# Minibinder mutants against a Nitrospirota FMN-binding protein

The target is an FMN-binding protein from Nitrospirota.

Target sequence: MKTLKSCILLLSIIFSSTAYAHDLVWPGEKLKALFPRAESFEQRNLYVSDEQRKNIEDASGGKLPDEDLQPSIYLAIVRSGPDAPFRKAAAIMFIDAYGKGGKIEMGIVVSGKGVLERVLIFENNEAGSVRQELFLKQFEGKKGSDSFKTGEDISYPALEEKSAQAIASGAKRGLLIINEMFKKK

Starting minibinder sequence: VFTIREFYDRVFGRPPSPDTDLRFWVPGSPPPRHVSSDSDFGSDDDYESEYYEVRDGGETWTVEVRRRR

Co-folded model of the target and the binder:
């Protein structure tokens, strides 16, 4: 009886420790990797309203995960010259996607014109490769009107289709969230 | 490791709110200055700012805590 409870507790501790410990880490290195030229990052405490959720889901054709109702968004602040004022040049979002190997931790960069500029993968259970770099470069220049579908506008040589589609869907979802949260009147 | 949640707890004694933004000034950047209202991601509202130094990984970041009015 005690042995069975101990086994259950160890399993719970393992899962809890992994999610619990790493979710609280300061994201400064990831932010600098996504936007190296930024002089400041502004963390935004944003909540997706019911109307905004509907607009995002209509545009994506899918459900918005509950975790994205409080999206992890930062604004990259730059100075275009020594006498120029600082300005907010890009939005950054951290996104979880779920591929064949489980959770894929990713980040995206979106310009003020609603253009996806960069996608990086920070953690995953798949081996890295040169093809993974070529895969991620396809997202650069995409807009919310693009399909982000494997076999259509996304090629995925040497990747599991589920994982490739999960990354693509995550990137589109993040792009649509940023576009909705920062759209002009 | 010093987390954003620990920062809010130590500074405010409560969780973050929609009225509060943080800016993290990269170590070695010039002192914080006004950010233009013609930014691509909307205009700034009137803000009150307080500045804190946060040490992380052997580097010192300047953290600007901004409250909207």

Nothing here has been measured in an assay; all structures and effects on binding are a model's predictions.

## W25E

W25E comes out about level in the prediction with the starting design, which remains the baseline, the best design so far and the parent of each mutant. Binder Trp25, on the first strand, lies against target Glu39, Ser40 and Phe86. Glutamate only grazes the first two, while binder Glu59 gains a salt bridge to target Lys32. The large indole ring appears dispensable.

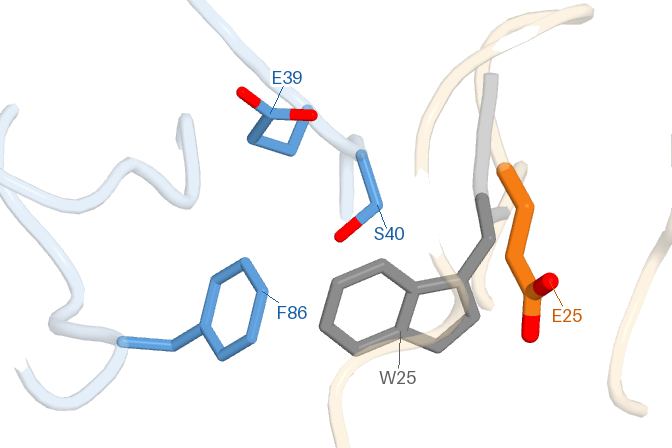
W25E near target Glu39, Ser40 and Phe86, with the old side chain gray, the new one orange and target residues blue. Only one of the repeated predictions is pictured each time, with dashes for its possible hydrogen bonds; some don't hold up in repeat predictions, and the text doesn't count them.

## T20H + F24I + G42R

T20H + F24I + G42R comes out behind the baseline. On the binder's first strand, His20 loses threonine's backbone hydrogen bond to target Asn45. Ile24 still meets target Trp26 and Tyr74 and pairs with the backbone of target Phe41, but no longer packs against that residue. Binder Arg42, in a loop, finds no lasting partner, and the pose shifts. Losing the aromatic ring may contribute, although the mutations cannot be separated here.

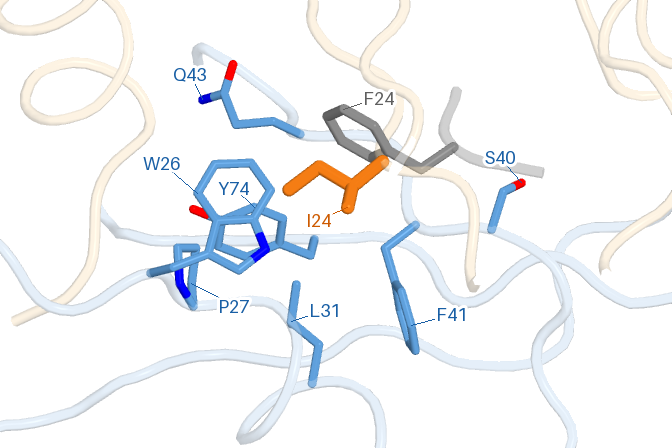
F24I among target residues including Trp26, Phe41 and Tyr74.

## L22T + V35P

The prediction puts L22T + V35P behind. Binder Thr22 preserves the strand's backbone pairing with target Gln43. In the binder loop, Val35 nestles against target Ile77, Phe86, Arg87 and Lys88, whereas proline holds none of them, and neighboring Ser36 loses its backbone bond to target Phe86. Proline may distort the loop, but a cost from threonine is also possible.

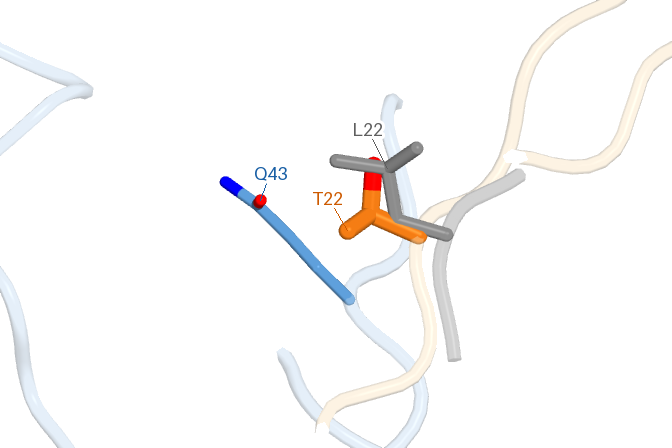
L22T beside target Gln43.

## R23E + S29T + F41L

R23E + S29T + F41L falls far behind, and the model cannot place it reliably. In the baseline, binder Arg23 forms a salt bridge with target Glu42, and binder Ser29 bonds to the backbone of target Glu39. The binder's loop residue Phe41 fills a patch that includes target Leu75, Ala90, Ala91 and Phe182. Charge repulsion and poorer hydrophobic filling are both plausible causes.

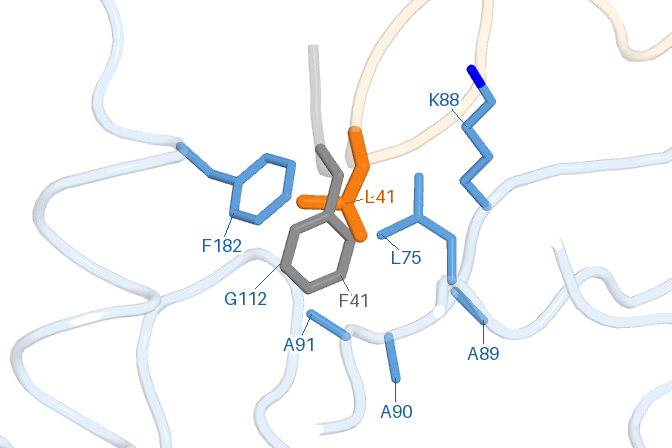
F41L with target residues including Leu75, Ala90, Ala91 and Phe182.

## S39M + D40T + R66N

S39M + D40T + R66N comes out far behind, with a pose too uncertain to interpret. Methionine lacks the hydroxyl that lets binder Ser39 bond to the backbone of target Lys88. Binder Asp40 normally rests on target Gly112, and asparagine cannot reproduce the salt bridge from third-strand Arg66 to target Glu42. Any of these changes could contribute.

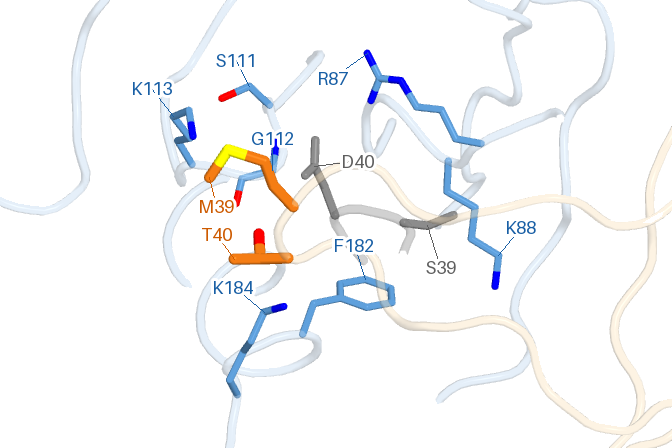
D40T and S39M laid onto the baseline pose, near target Arg87, Lys88 and Gly112.

## F2Y + V35A

F2Y + V35A roughly ties with the baseline and is not kept. Binder Tyr2 gives up a faint contact with target Trp26, and Ala35 merely brushes target Phe86. The pose shifts, with binder Ser36 losing its backbone bond to target Phe86 as binder Ser37 settles against that residue. The packing of Val35 thus seems replaceable, and its loss may not be enough to explain the proline mutant.

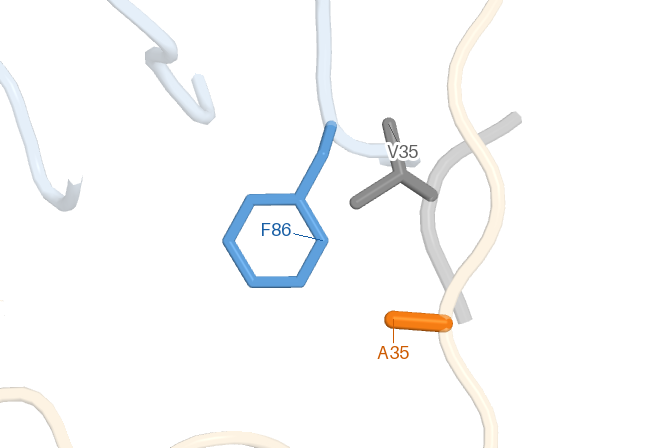
V35A beside target Phe86, with the old binder laid onto the new pose.

## T3A

T3A leaves the prediction essentially unchanged, and the baseline stands. Binder Thr3, just before the first helix, has no stable target contact, while alanine rests against target Val25. This small nonpolar contact apparently adds little.

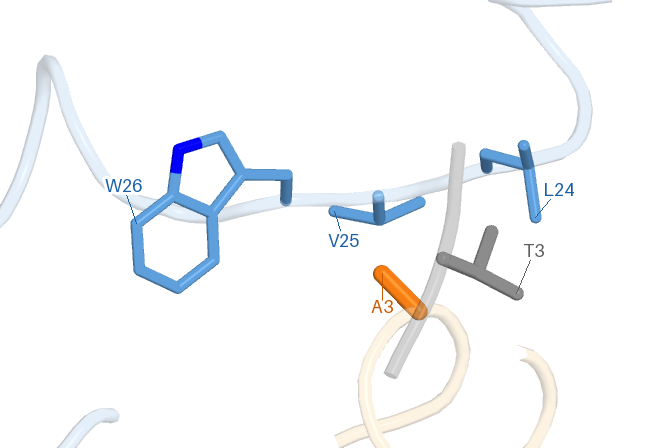
T3A near target Leu24, Val25 and Trp26, with the old binder laid onto the new pose.

## F2L

F2L comes out ahead in the prediction and becomes the baseline. Binder Phe2, in the N-terminal loop, only skims target Trp26, and leucine makes no persistent contact. The gain belongs to this single mutation, but the contacts do not explain it.

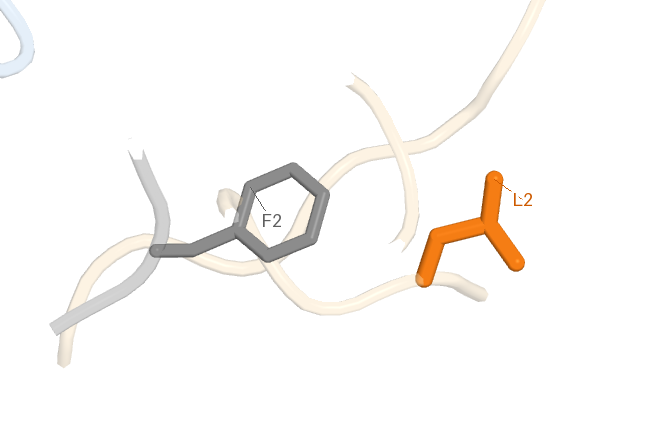
F2L with the old binder laid onto the new pose and no target residue close enough to draw.

## R5K + P16V + D44Q

R5K + P16V + D44Q runs about even with the new baseline and is set aside. Binder position 5, in the helix, engages the target with neither side chain, and Val16 loses proline's slight touch on target Ala19. Replacing the binder's loop residue Asp44 removes both a salt bridge to target Lys88 and a like-charge approach to target Glu42, effects that may offset each other.

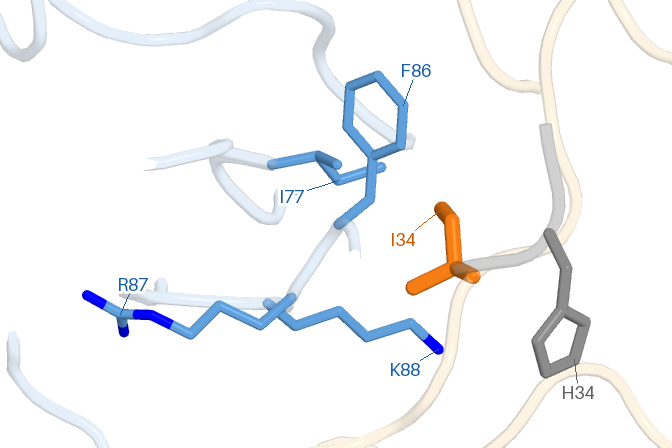
H34I, a mutation in a separate mutant, near target Ile77, Phe86, Arg87 and Lys88.

## S29E + H34I

With S29E + H34I, the F2L baseline drops far behind in the prediction and has no dependable pose. Binder Ser29 bonds to the backbone of target Glu39, so glutamate would remove a hydrogen-bond donor and bring two acids together. Binder His34, in the same loop, only grazes target Phe86. The acid is a reasonable suspect, but neither mutation is tested alone.

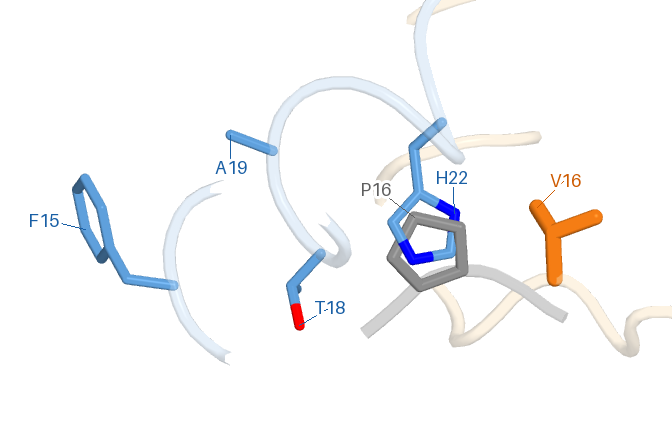
P16V, from R5K + P16V + D44Q, near target Phe15, Thr18, Ala19 and His22.

## G13Y + R23L + V54I

G13Y + R23L + V54I ends up behind. Binder Leu23 retains packing against target Glu42 and Ile77 but cannot form arginine's salt bridge. On the binder's second strand, Ile54 loses valine's contact with target Trp26, and binder Asp56 and Val63 also disengage from that ring. Binder Tyr13 has no regular partner. Both the lost charge pair and the looser enclosure of the tryptophan could matter.

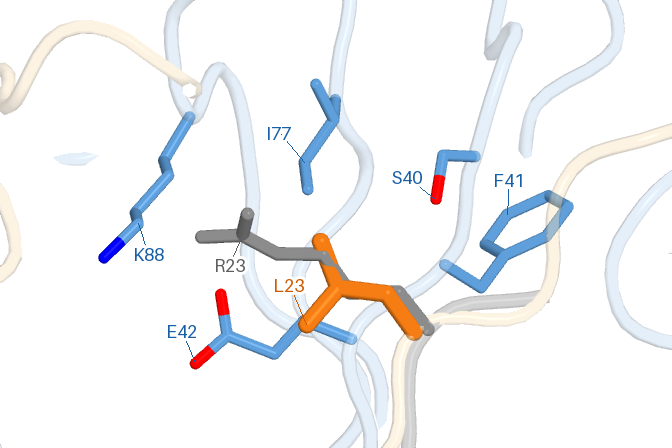
R23L near target Glu42, Ile77 and Lys88.

## W25H

W25H comes out about level and is not adopted. Binder His25 stays against target Ser40 but leaves target Phe86. As the pose shifts, binder Leu2 reaches target Val25 and Gln43, while binder Ile4 and Asp56 release target Trp26. As with glutamate, the result suggests that position 25 does not need tryptophan.

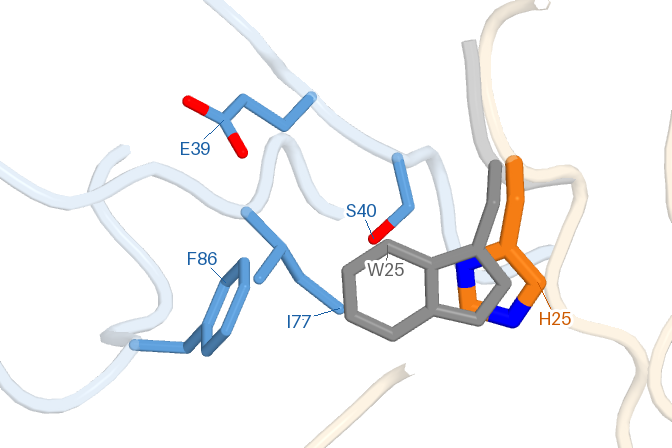
W25H near target Glu39, Ser40, Ile77 and Phe86.

## T20I + W25H + P31I

The prediction places T20I + W25H + P31I ahead, and all three mutations join the baseline. Binder position 20 still only brushes target Asn45, His25 rests on target Ser40, and loop position 31 remains unengaged. Elsewhere, binder Phe24 gains packing with target Tyr74, as do binder Ser29 and Pro30 with target Glu39. Since W25H alone is neutral, the gain probably requires one or both isoleucines, perhaps through a reseating of the strand and loop.

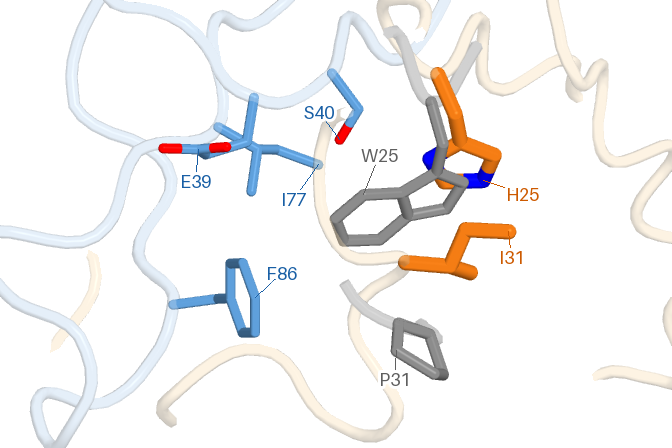
W25H and P31I with target Glu39, Ser40, Ile77 and Phe86.

## F12L + L22V

F12L + L22V moves ahead and is carried forward. Binder position 12, in the helix, has no sustained target contact before or after. Binder Val22 keeps the backbone pairing with target Gln43 while giving up leucine's packing there. New hydrogen bonds join binder Asp21 to the backbone of target Asn45 and binder His25 to target Ser40, although salt bridges to target Arg87 and Lys88 disappear. Valine's preference for strands may help, but the mutant carrying similarly branched threonine falls behind, and neither substitution is isolated.

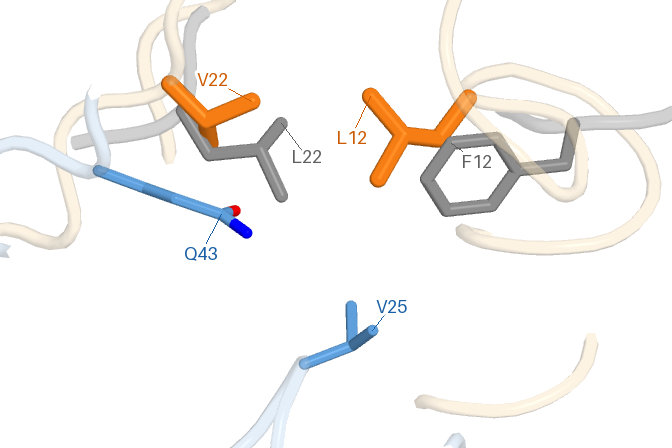
L22V and F12L with target Val25 and Gln43.

## P18N + F24I + S36Y

P18N + F24I + S36Y comes out behind this baseline. In the binder loops, Asn18 gains packing with target Tyr47, and Tyr36 with target Pro85. Binder Ile24 keeps target Trp26 but loses target Tyr74, and the hydrogen bonds from binder His25 and Asp56 disappear. The added loop contacts seem insufficient to offset these losses.

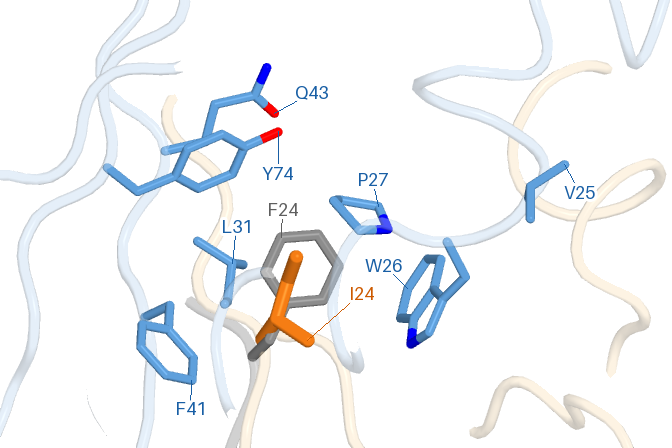
F24I surrounded by target residues including Trp26, Phe41 and Tyr74.

## F24V

On its own, F24V falls behind in the prediction. Binder Val24 maintains the backbone pairing with target Phe41 and the contact with target Trp26, but does not reach target Tyr74. Together with the two mutants containing F24I, this suggests that an aromatic ring fills the site better than a smaller branched side chain.

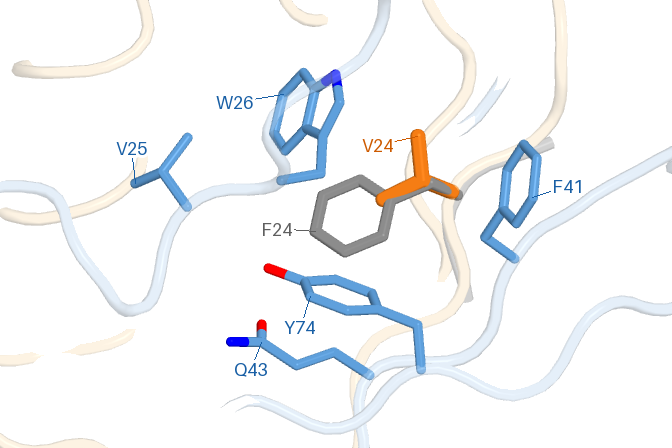
F24V near target Trp26, Phe41 and Tyr74.

## D21Y + D40Q + R66N

D21Y + D40Q + R66N lands behind the baseline. Binder Tyr21 lies against target Glu42, giving up aspartate's salt bridge to target Arg44 and hydrogen bond to target Asn45. Binder Asn66 loses the salt bridge to target Glu42. Binder Gln40 adds a bond to the backbone of target Gly112 and packing with target Phe182, but the lost charge pairs may outweigh these gains.

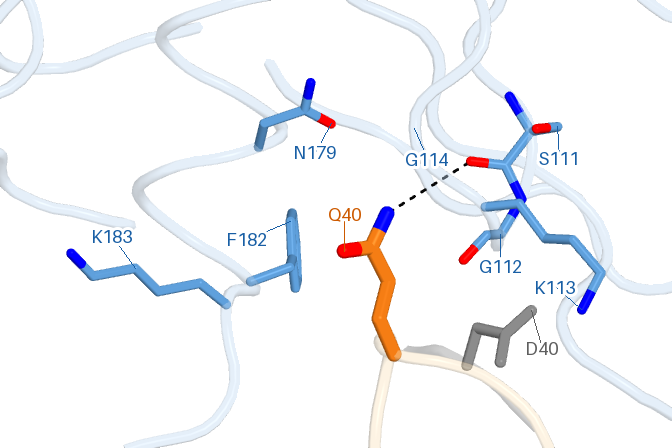
D40Q near target Ser111, Gly112 and Phe182.

## F2L + F12L + T20I + L22V + W25H + P31I

The best design of the series carries these six mutations and comes out far ahead of the start in the prediction, with a confidently modelled interface.

Final sequence: VLTIREFYDRVLGRPPSPDIDVRFHVPGSPIPRHVSSDSDFGSDDDYESEYYEVRDGGETWTVEVRRRR

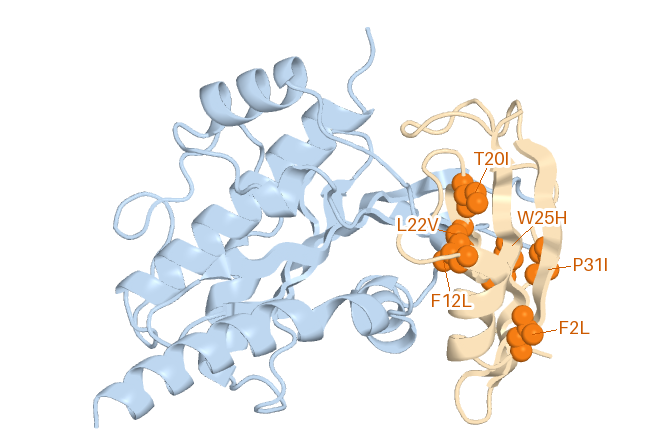
The final complex, with the target pale blue, the binder pale orange and side chains that differ from the start as orange spheres.

## What the predictions favor

The predictions favor a binder whose positions 22, 24 and 26 pair with the backbones of target Gln43, Phe41 and Glu39. Phenylalanine at binder position 24, between target Trp26 and Tyr74, is the best-supported side-chain preference at the interface. Binder Ile4, Tyr8, Val54, Trp61 and Val63 add a largely nonpolar enclosure for target Trp26, and binder Asp56 supplies a hydrogen bond.

Evidence from combined mutations supports keeping binder Arg23 and Arg66 opposite target Glu42, and binder Asp21 opposite target Arg44. In the binder's long loop, it points to small hydrogen-bonding serines at 29 and 39, and to phenylalanine at 41 for the hydrophobic patch around target Leu75 and Phe182. Binder position 25 tolerates smaller polar residues, and leucine is favored at position 2 without an evident contact.

Smaller aliphatic residues at binder position 24 are best avoided. With less certainty, so are removal of the charge pairs at 21, 23 and 66, an acid at 29, and proline at 35.